# Reviewing a nanobody against a Cryptococcus Roadblock/LAMTOR2 domain protein

The starting design is a 125-residue nanobody that meets its target, a Roadblock/LAMTOR2 domain-containing protein from Cryptococcus, with all three CDR loops. Every structure and binding outcome here is a computational prediction, and none comes from an assay.

Target sequence: MEQLASHPNVIGTIILSRTDNAIIKTTGNVFDGEGGKRYAAAVENIVKSVADALAACTDGEKDELRFMRIRTMKHELIITPDEKYILVVLQDPGQ

Starting design: QVQLQESGGGLVQAGGSLRLSCAASGGSFRLYVLGWFRQAPGKEREFVAASSGVLGSTYYADSVRGRFTISRDNAKNTVYLEMNSLKPEDTAVYYCAALWPSVSGGRLVFGDAFWGQGTQVTVSS

The predicted pose of the binder on its target:
């Protein structure tokens, strides 16, 4: 049972498993085949790098990266990690 | 995996109000689109309302817009449906759903879902 909803132009989604580093699901043509794999790899790098950089700023304080919104000239990438998954949404930048 | 438990259904007179609750367990609550669907006897299950924490948005079926309000409390892993100005045609089993956001045909859709058991709402005239 699918329901269409009005929202900024969402181009695609990815659900990544953190426990086995696998792509669970992709939707949207941008993520077909190699596109999905490239974005998944890029997102894993981004999440790790940001988490590592921020951990260096807090000198051992326990914290958890929970949300990132990255806007480029052409896209907006929304990355929402938790313990089990990373949810990735690619959309128009919403000027 | 996420598990959902609805509560708050019952019998109410037309024009009345009810508040449904849906408690989630199993993790990843804030990643899901949380929604309410309903199914009247002899009809297909239909969309009522949804809340995306990730996208920061809410969605309503035309038949309930202005009368129903969806809200979520991420700290309690709970989504609510406040139903006001109830009509006999709102009579249905109401289901809570947790859905991954998806895209089809260039539009946001609600794809695969995890479902609760349902709670009956009956609106008498």

Numbering runs sequentially along each chain and follows no antibody scheme.

In CDR1, S28, R30 and L31 sit on the target's R66 and its stretch from T80 to L87. In CDR2, V54 touches target T80 and L87, while L55 and Y59 flank target H7. CDR3 lays W100 against target I15 and Y85, reaches target T27 with S102 and V103, and pairs D112 with target K25.

Each mutant carries two binder edits and is compared with the reference, the best design so far.

## 1. L31Q and S102D

Relative to the reference, L31Q with S102D greatly weakens the predicted association, leaving no reliable pose. Binder L31 normally nestles among target T80, D82, Y85 and L87, and S102 rests on target T27. Glutamine may be too polar for that largely nonpolar patch, though the new aspartate's charge could also be responsible.

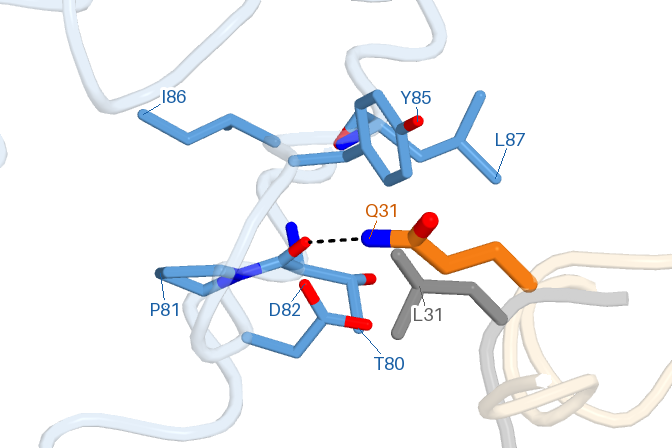
L31Q beside target T80, D82, Y85 and L87, with the old side chain gray, the new one orange and target residues blue. Only one of the repeated predictions is pictured each time, with dashes for its possible hydrogen bonds; the text goes by what most predictions agree on, which may be fewer bonds.

## 2. R30G and F110Y

The binder bearing R30G and F110Y is predicted to engage the target far less tightly and cannot be placed with confidence. Glycine removes the side chain that hydrogen-bonds to the backbone of target R66 and P81, a plausible cost. Tyrosine adds a hydroxyl to the ring touching target A5, with an effect that cannot be separated.

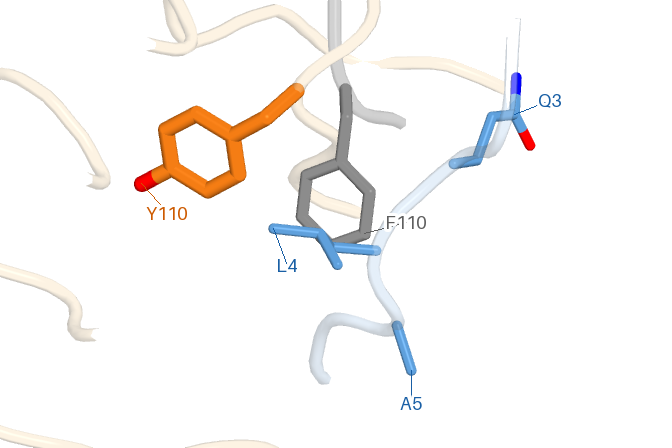
F110Y near target Q3, L4 and A5.

## 3. S28I and R30W

S28I and R30W likely make a much looser binder, with no dependable pose in the prediction. Isoleucine cannot reproduce the serine's hydrogen bond to target D82, and tryptophan lacks arginine's flexible reach and multiple donors. This edge of the site may need polar partners.

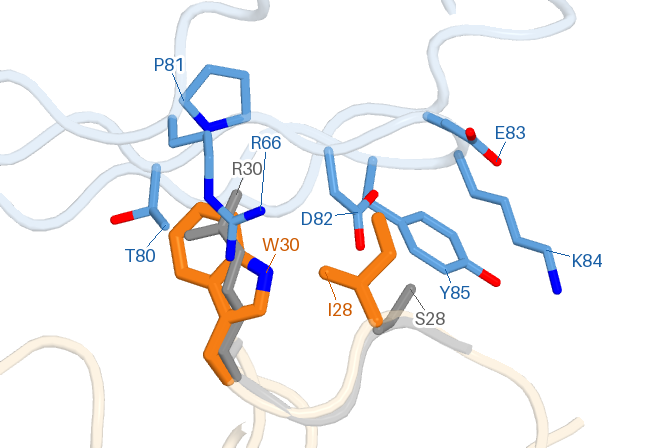
R30W and S28I, laid onto the earlier design's pose, near target R66, P81, D82 and Y85.

## 4. P101Q and D112Y

With P101Q and D112Y, the modelled interaction is severely undermined and its geometry becomes uncertain. In the reference, binder P101 lies against target L87 and makes a backbone hydrogen bond to target T13. Glutamine gives up proline's rigidity, and tyrosine forfeits the salt bridge to target K25. Either loss could matter.

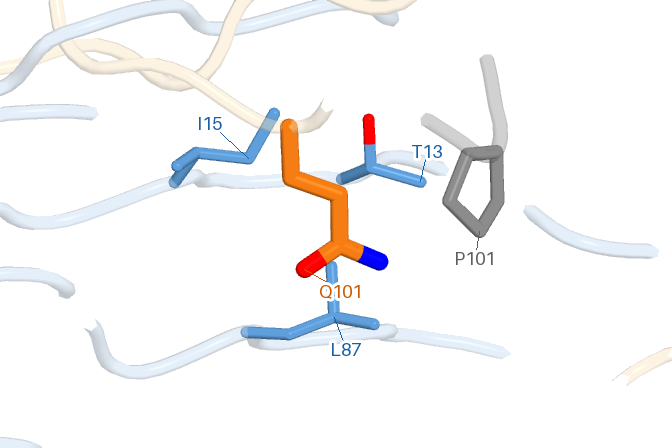
P101Q, laid onto the earlier design's pose, near target T13, I15 and L87.

## 5. R107Y and F110L

R107Y with F110L strengthens the predicted association relative to the reference. The arginine has no steady partner, whereas tyrosine lies against target Q3 and S6. Leucine trades phenylalanine's contact with target A5 for E2 and L4, and forms a backbone-to-backbone hydrogen bond with E2. Binder L108 leaves target H7.

CDR3 appears to fit more closely along the target's N-terminal strand. Both edits are carried forward.

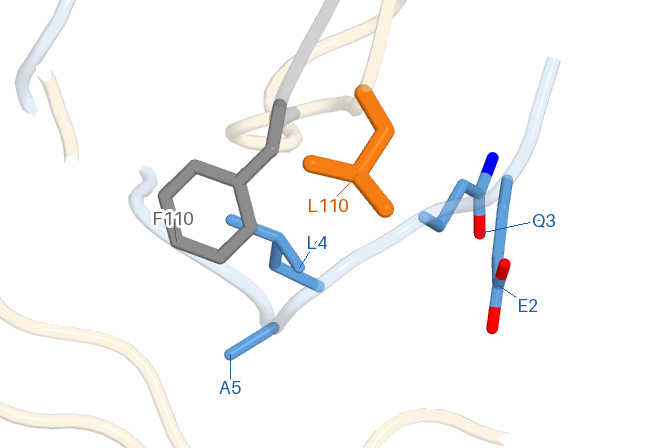
F110L beside target E2, Q3, L4 and A5.

## 6. Y107R and L110Y

The binder bearing Y107R and L110Y is expected to engage far less tightly than the new reference, and no convincing pose emerges. The edits remove the ring lying on target Q3 and S6 and enlarge the side chain at target E2 and L4. Together they may unseat this stretch of CDR3.

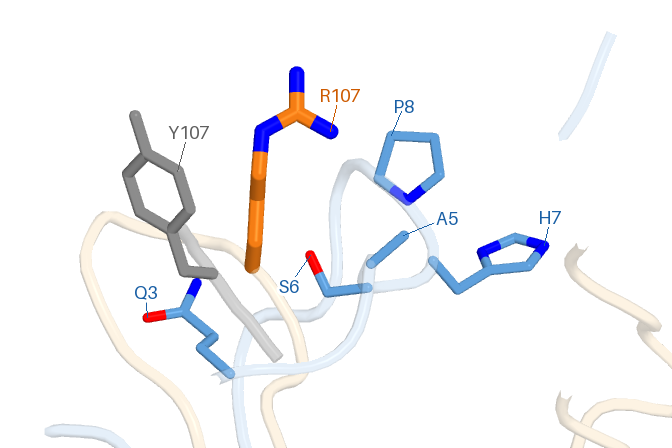
Y107R near target Q3, A5, S6 and H7.

## 7. S104T and L108I

S104T and L108I are predicted to make a looser binder. Position 104 loses a glancing contact with target M1. Isoleucine keeps leucine's backbone hydrogen bonds to target L4 and A5, still packs against L4, and adds contact with H7. Meanwhile, binder Y59 loses its hydrogen bond to target H7. These small shifts do not clearly explain the decline.

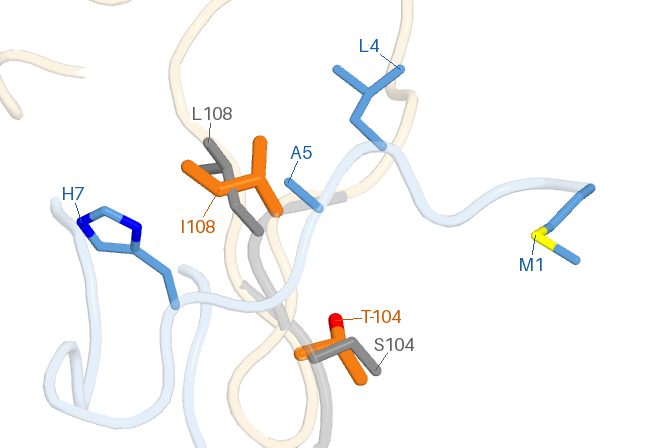
L108I and S104T near target M1, L4, A5 and H7.

## 8. Y59P and L108V

With Y59P and L108V, the computed interaction is essentially undisturbed. Proline keeps the contact with target A5 but loses tyrosine's hold on H7. Valine still touches target L4, without the backbone bonds to L4 and A5. The contacts do not explain this tolerance, but it argues against blaming the previous decline on Y59's lost bond alone. Neither edit is kept.

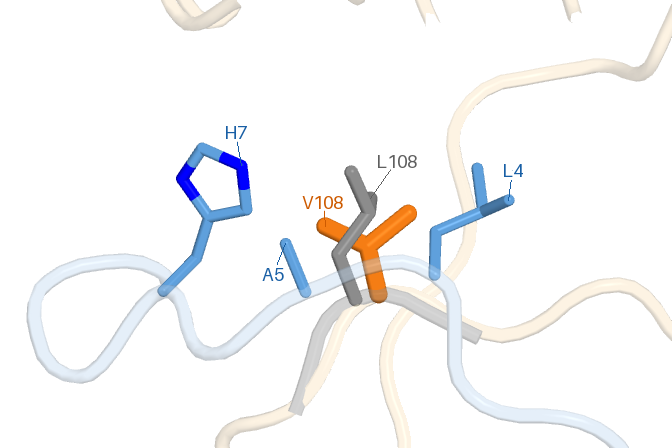
L108V beside target L4, A5 and H7.

## 9. R30E and L108F

R30E with L108F sharply weakens the predicted association, and the binder finds no settled position. Glutamate might seem to suit the nearby target R66 better than another arginine. However, it cannot donate hydrogen bonds to backbone carbonyls, and target D82 could repel it. Phenylalanine may also crowd target L4.

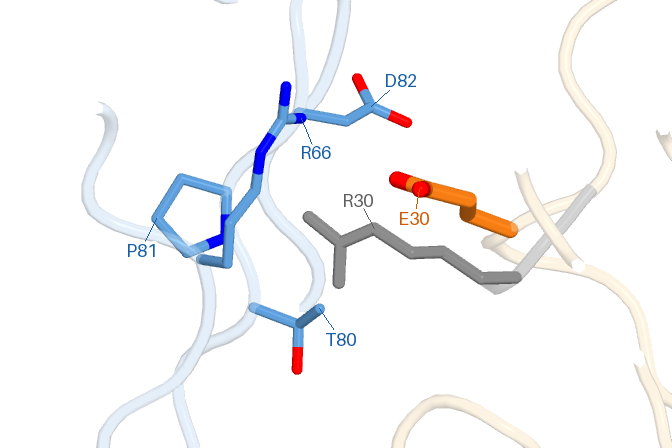
R30E near target R66, T80, P81 and D82.

## 10. L55G and S104G

The binder bearing L55G and S104G engages far less tightly in the model, without a trustworthy pose. Binder L55 covers target H7 and V89, while S104 only brushes target M1. Losing the leucine's nonpolar surface is a plausible cause, although two new glycines could also make the loops too flexible.

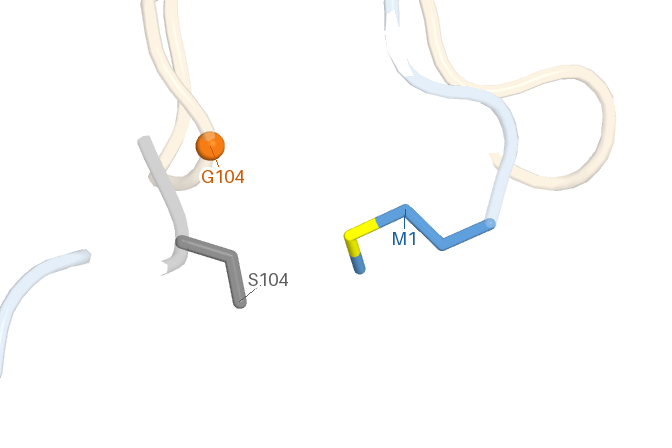
S104G, laid onto the earlier design's pose, near target M1.

## 11. G53E and S57R

G53E and S57R are predicted to make a tighter binder. Serine only grazes target H7, but the longer arginine lies against it and forms a hydrogen bond. Position 53 has no steady target contact before or after. Elsewhere, binder V103 gains contact with target T13, and binder V109 with target E2.

The arginine offers the more direct explanation, though an indirect role for the glutamate remains possible. Both edits join the reference.

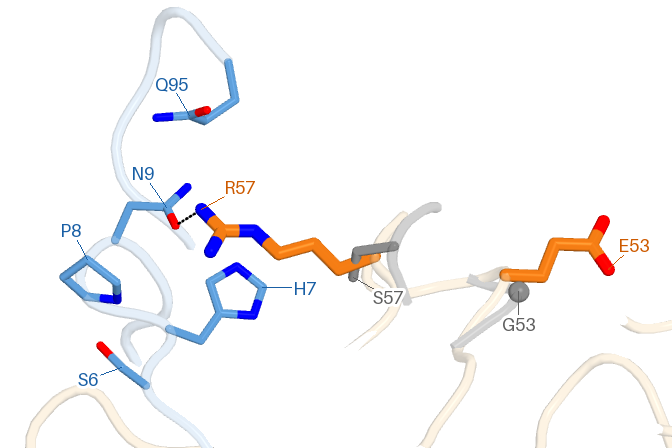
S57R and G53E near target S6, H7, P8 and N9.

## 12. L99F and L110Y

With L99F and L110Y, the predicted interaction is about unchanged. Phenylalanine turns a marginal contact with target L4 into real packing. Tyrosine preserves leucine's contacts with target E2 and L4 and adds another hydrogen bond to E2.

CDR3 also shifts: W100, V103 and S104 gain target L87, H7 and T27, respectively, while P101 loses its bond to target T13 and V103 leaves target G12 and T13. Gains and losses may cancel, and the reference stands.

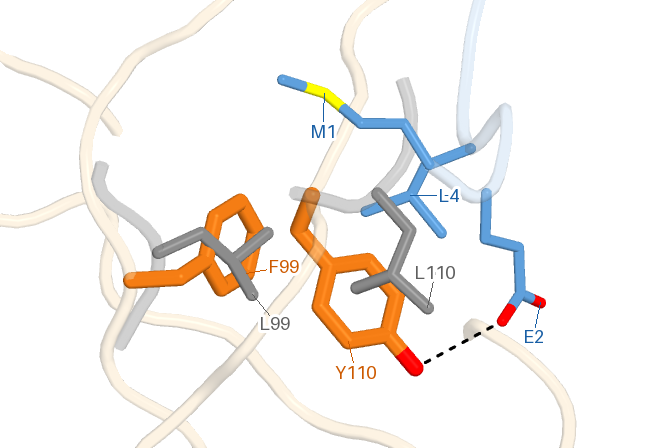
L110Y and L99F beside target M1, E2 and L4.

## 13. Y107R and L110Y

Made on the reference that now carries E53 and R57, Y107R with L110Y greatly weakens the predicted association. Arginine retains only target S6 of the tyrosine's Q3, A5 and S6 contacts. Y110 merely skims target M1 and L4, and the backbone bond to E2 disappears. Binder L108 also loses its bond to target L4, and binder L31 its contact with target Y85.

Because L110Y is tolerated in mutant 12, suspicion falls on losing Y107, although F99 could have compensated there.

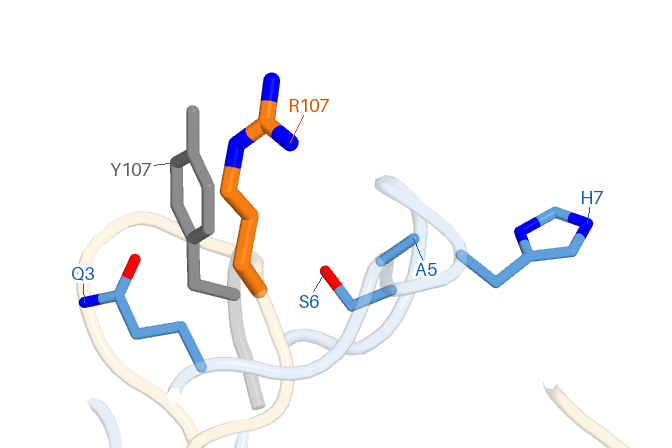
Y107R beside target Q3, A5, S6 and H7.

## 14. P101K and L108W

The binder bearing P101K and L108W is predicted to engage far less tightly, with no well-defined pose. Lysine brings charge and flexibility to proline's place beside target T13 and L87. Tryptophan adds considerable bulk where binder L108 pairs with target L4 and A5. As with phenylalanine there, crowding is plausible but not isolated.

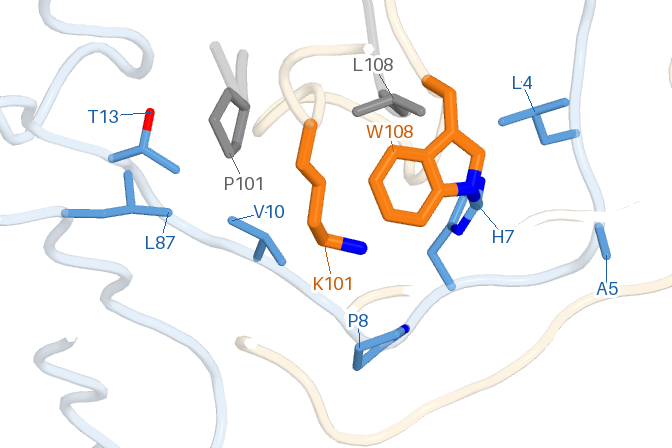
L108W and P101K near target L4, A5, H7, T13 and L87.

## 15. L99F and S102T

L99F and S102T are expected to make a tighter binder. Phenylalanine again fills in against target L4. Threonine keeps serine's contact with target T27 and, with an extra methyl group, also reaches target I15 and K25.

The rest of CDR3 shifts as in mutant 12, which shares L99F but shows no gain. That points toward threonine's added packing, unless L110Y masks a benefit of F99 there. Both edits are carried forward.

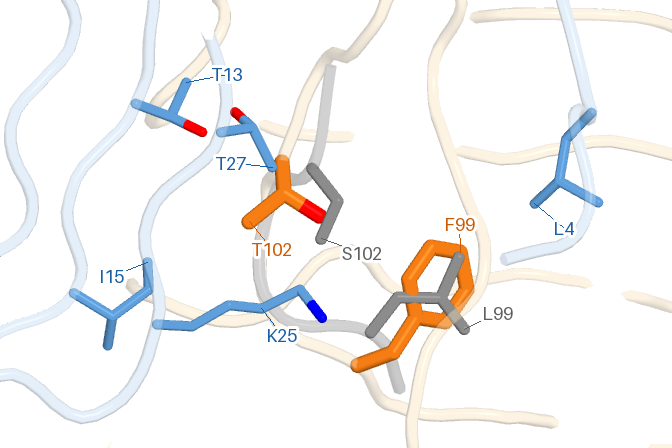
S102T and L99F beside target L4, I15, K25 and T27.

## 16. L31G and W100Y

With L31G and W100Y, the modelled interaction is badly undermined and no credible pose remains. Glycine vacates the space among target T80, D82, Y85 and L87, while tyrosine offers less surface than tryptophan to target I15, Y85 and L87. Both edits probably thin the cover over the same hydrophobic patch.

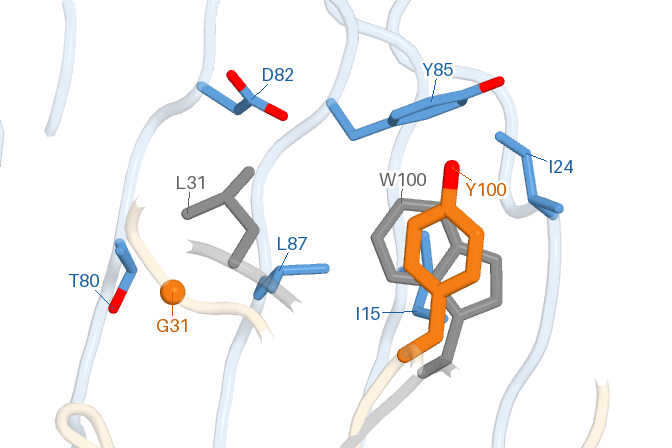
W100Y and L31G near target I15, T80, D82, Y85 and L87.

## 17. R30W and P101N

R30W with P101N greatly weakens the predicted association, leaving the binder's placement unresolved. Tryptophan again replaces the arginine that bonds to the backbone of target R66 and P81. Asparagine puts a polar, less constrained residue against target L87. Both positions have a history of large predicted losses, so either could be responsible.

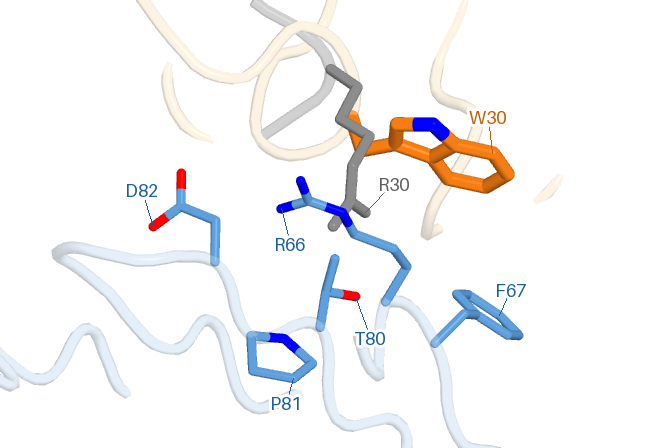
R30W near target R66, T80, P81 and D82.

## The best design and what the target wants

Mutant 15 is the best overall, carrying G53E, S57R, L99F, S102T, R107Y and F110L. It has a confidently modelled interface and is predicted to bind far better than the start.

Final design: QVQLQESGGGLVQAGGSLRLSCAASGGSFRLYVLGWFRQAPGKEREFVAASSEVLGRTYYADSVRGRFTISRDNAKNTVYLEMNSLKPEDTAVYYCAAFWPTVSGGYLVLGDAFWGQGTQVTVSS

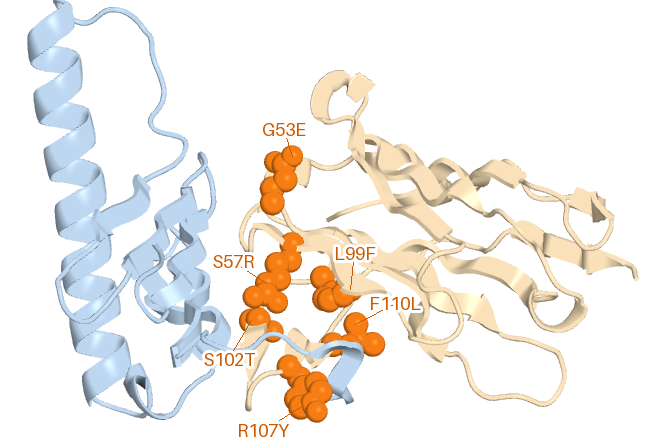
The whole final complex, with the target pale blue, the binder pale orange and side chains that differ from the start as orange spheres.

The predictions favor a CDR3 that runs along the target's N-terminal residues, with backbone hydrogen bonds from binder G106, L108 and L110 to target H7, L4, A5 and E2. Tyrosine suits binder position 107 and leucine suits 108 and 110, while F99 joins framework F37 and F47 around target L4. Target H7 is well served by binder L55, R57 and Y59, though the last appears replaceable.

They also favor hydrophobic cover over target I15, T80, Y85 and L87, supplied by binder L31, V54, W100 and P101, with a compact threonine at 102 reaching target T27. At the polar edge, binder S28 bonds to target D82 and binder R30 to the target's backbone, despite the like charge of target R66.

Every mutant that replaces binder L31, R30 or P101 suffers a large predicted loss. Large aromatics at 108, a return to arginine at 107, and smaller residues at 55 or 100 also look best avoided. Since all edits come in pairs, these preferences remain inferences about individual positions.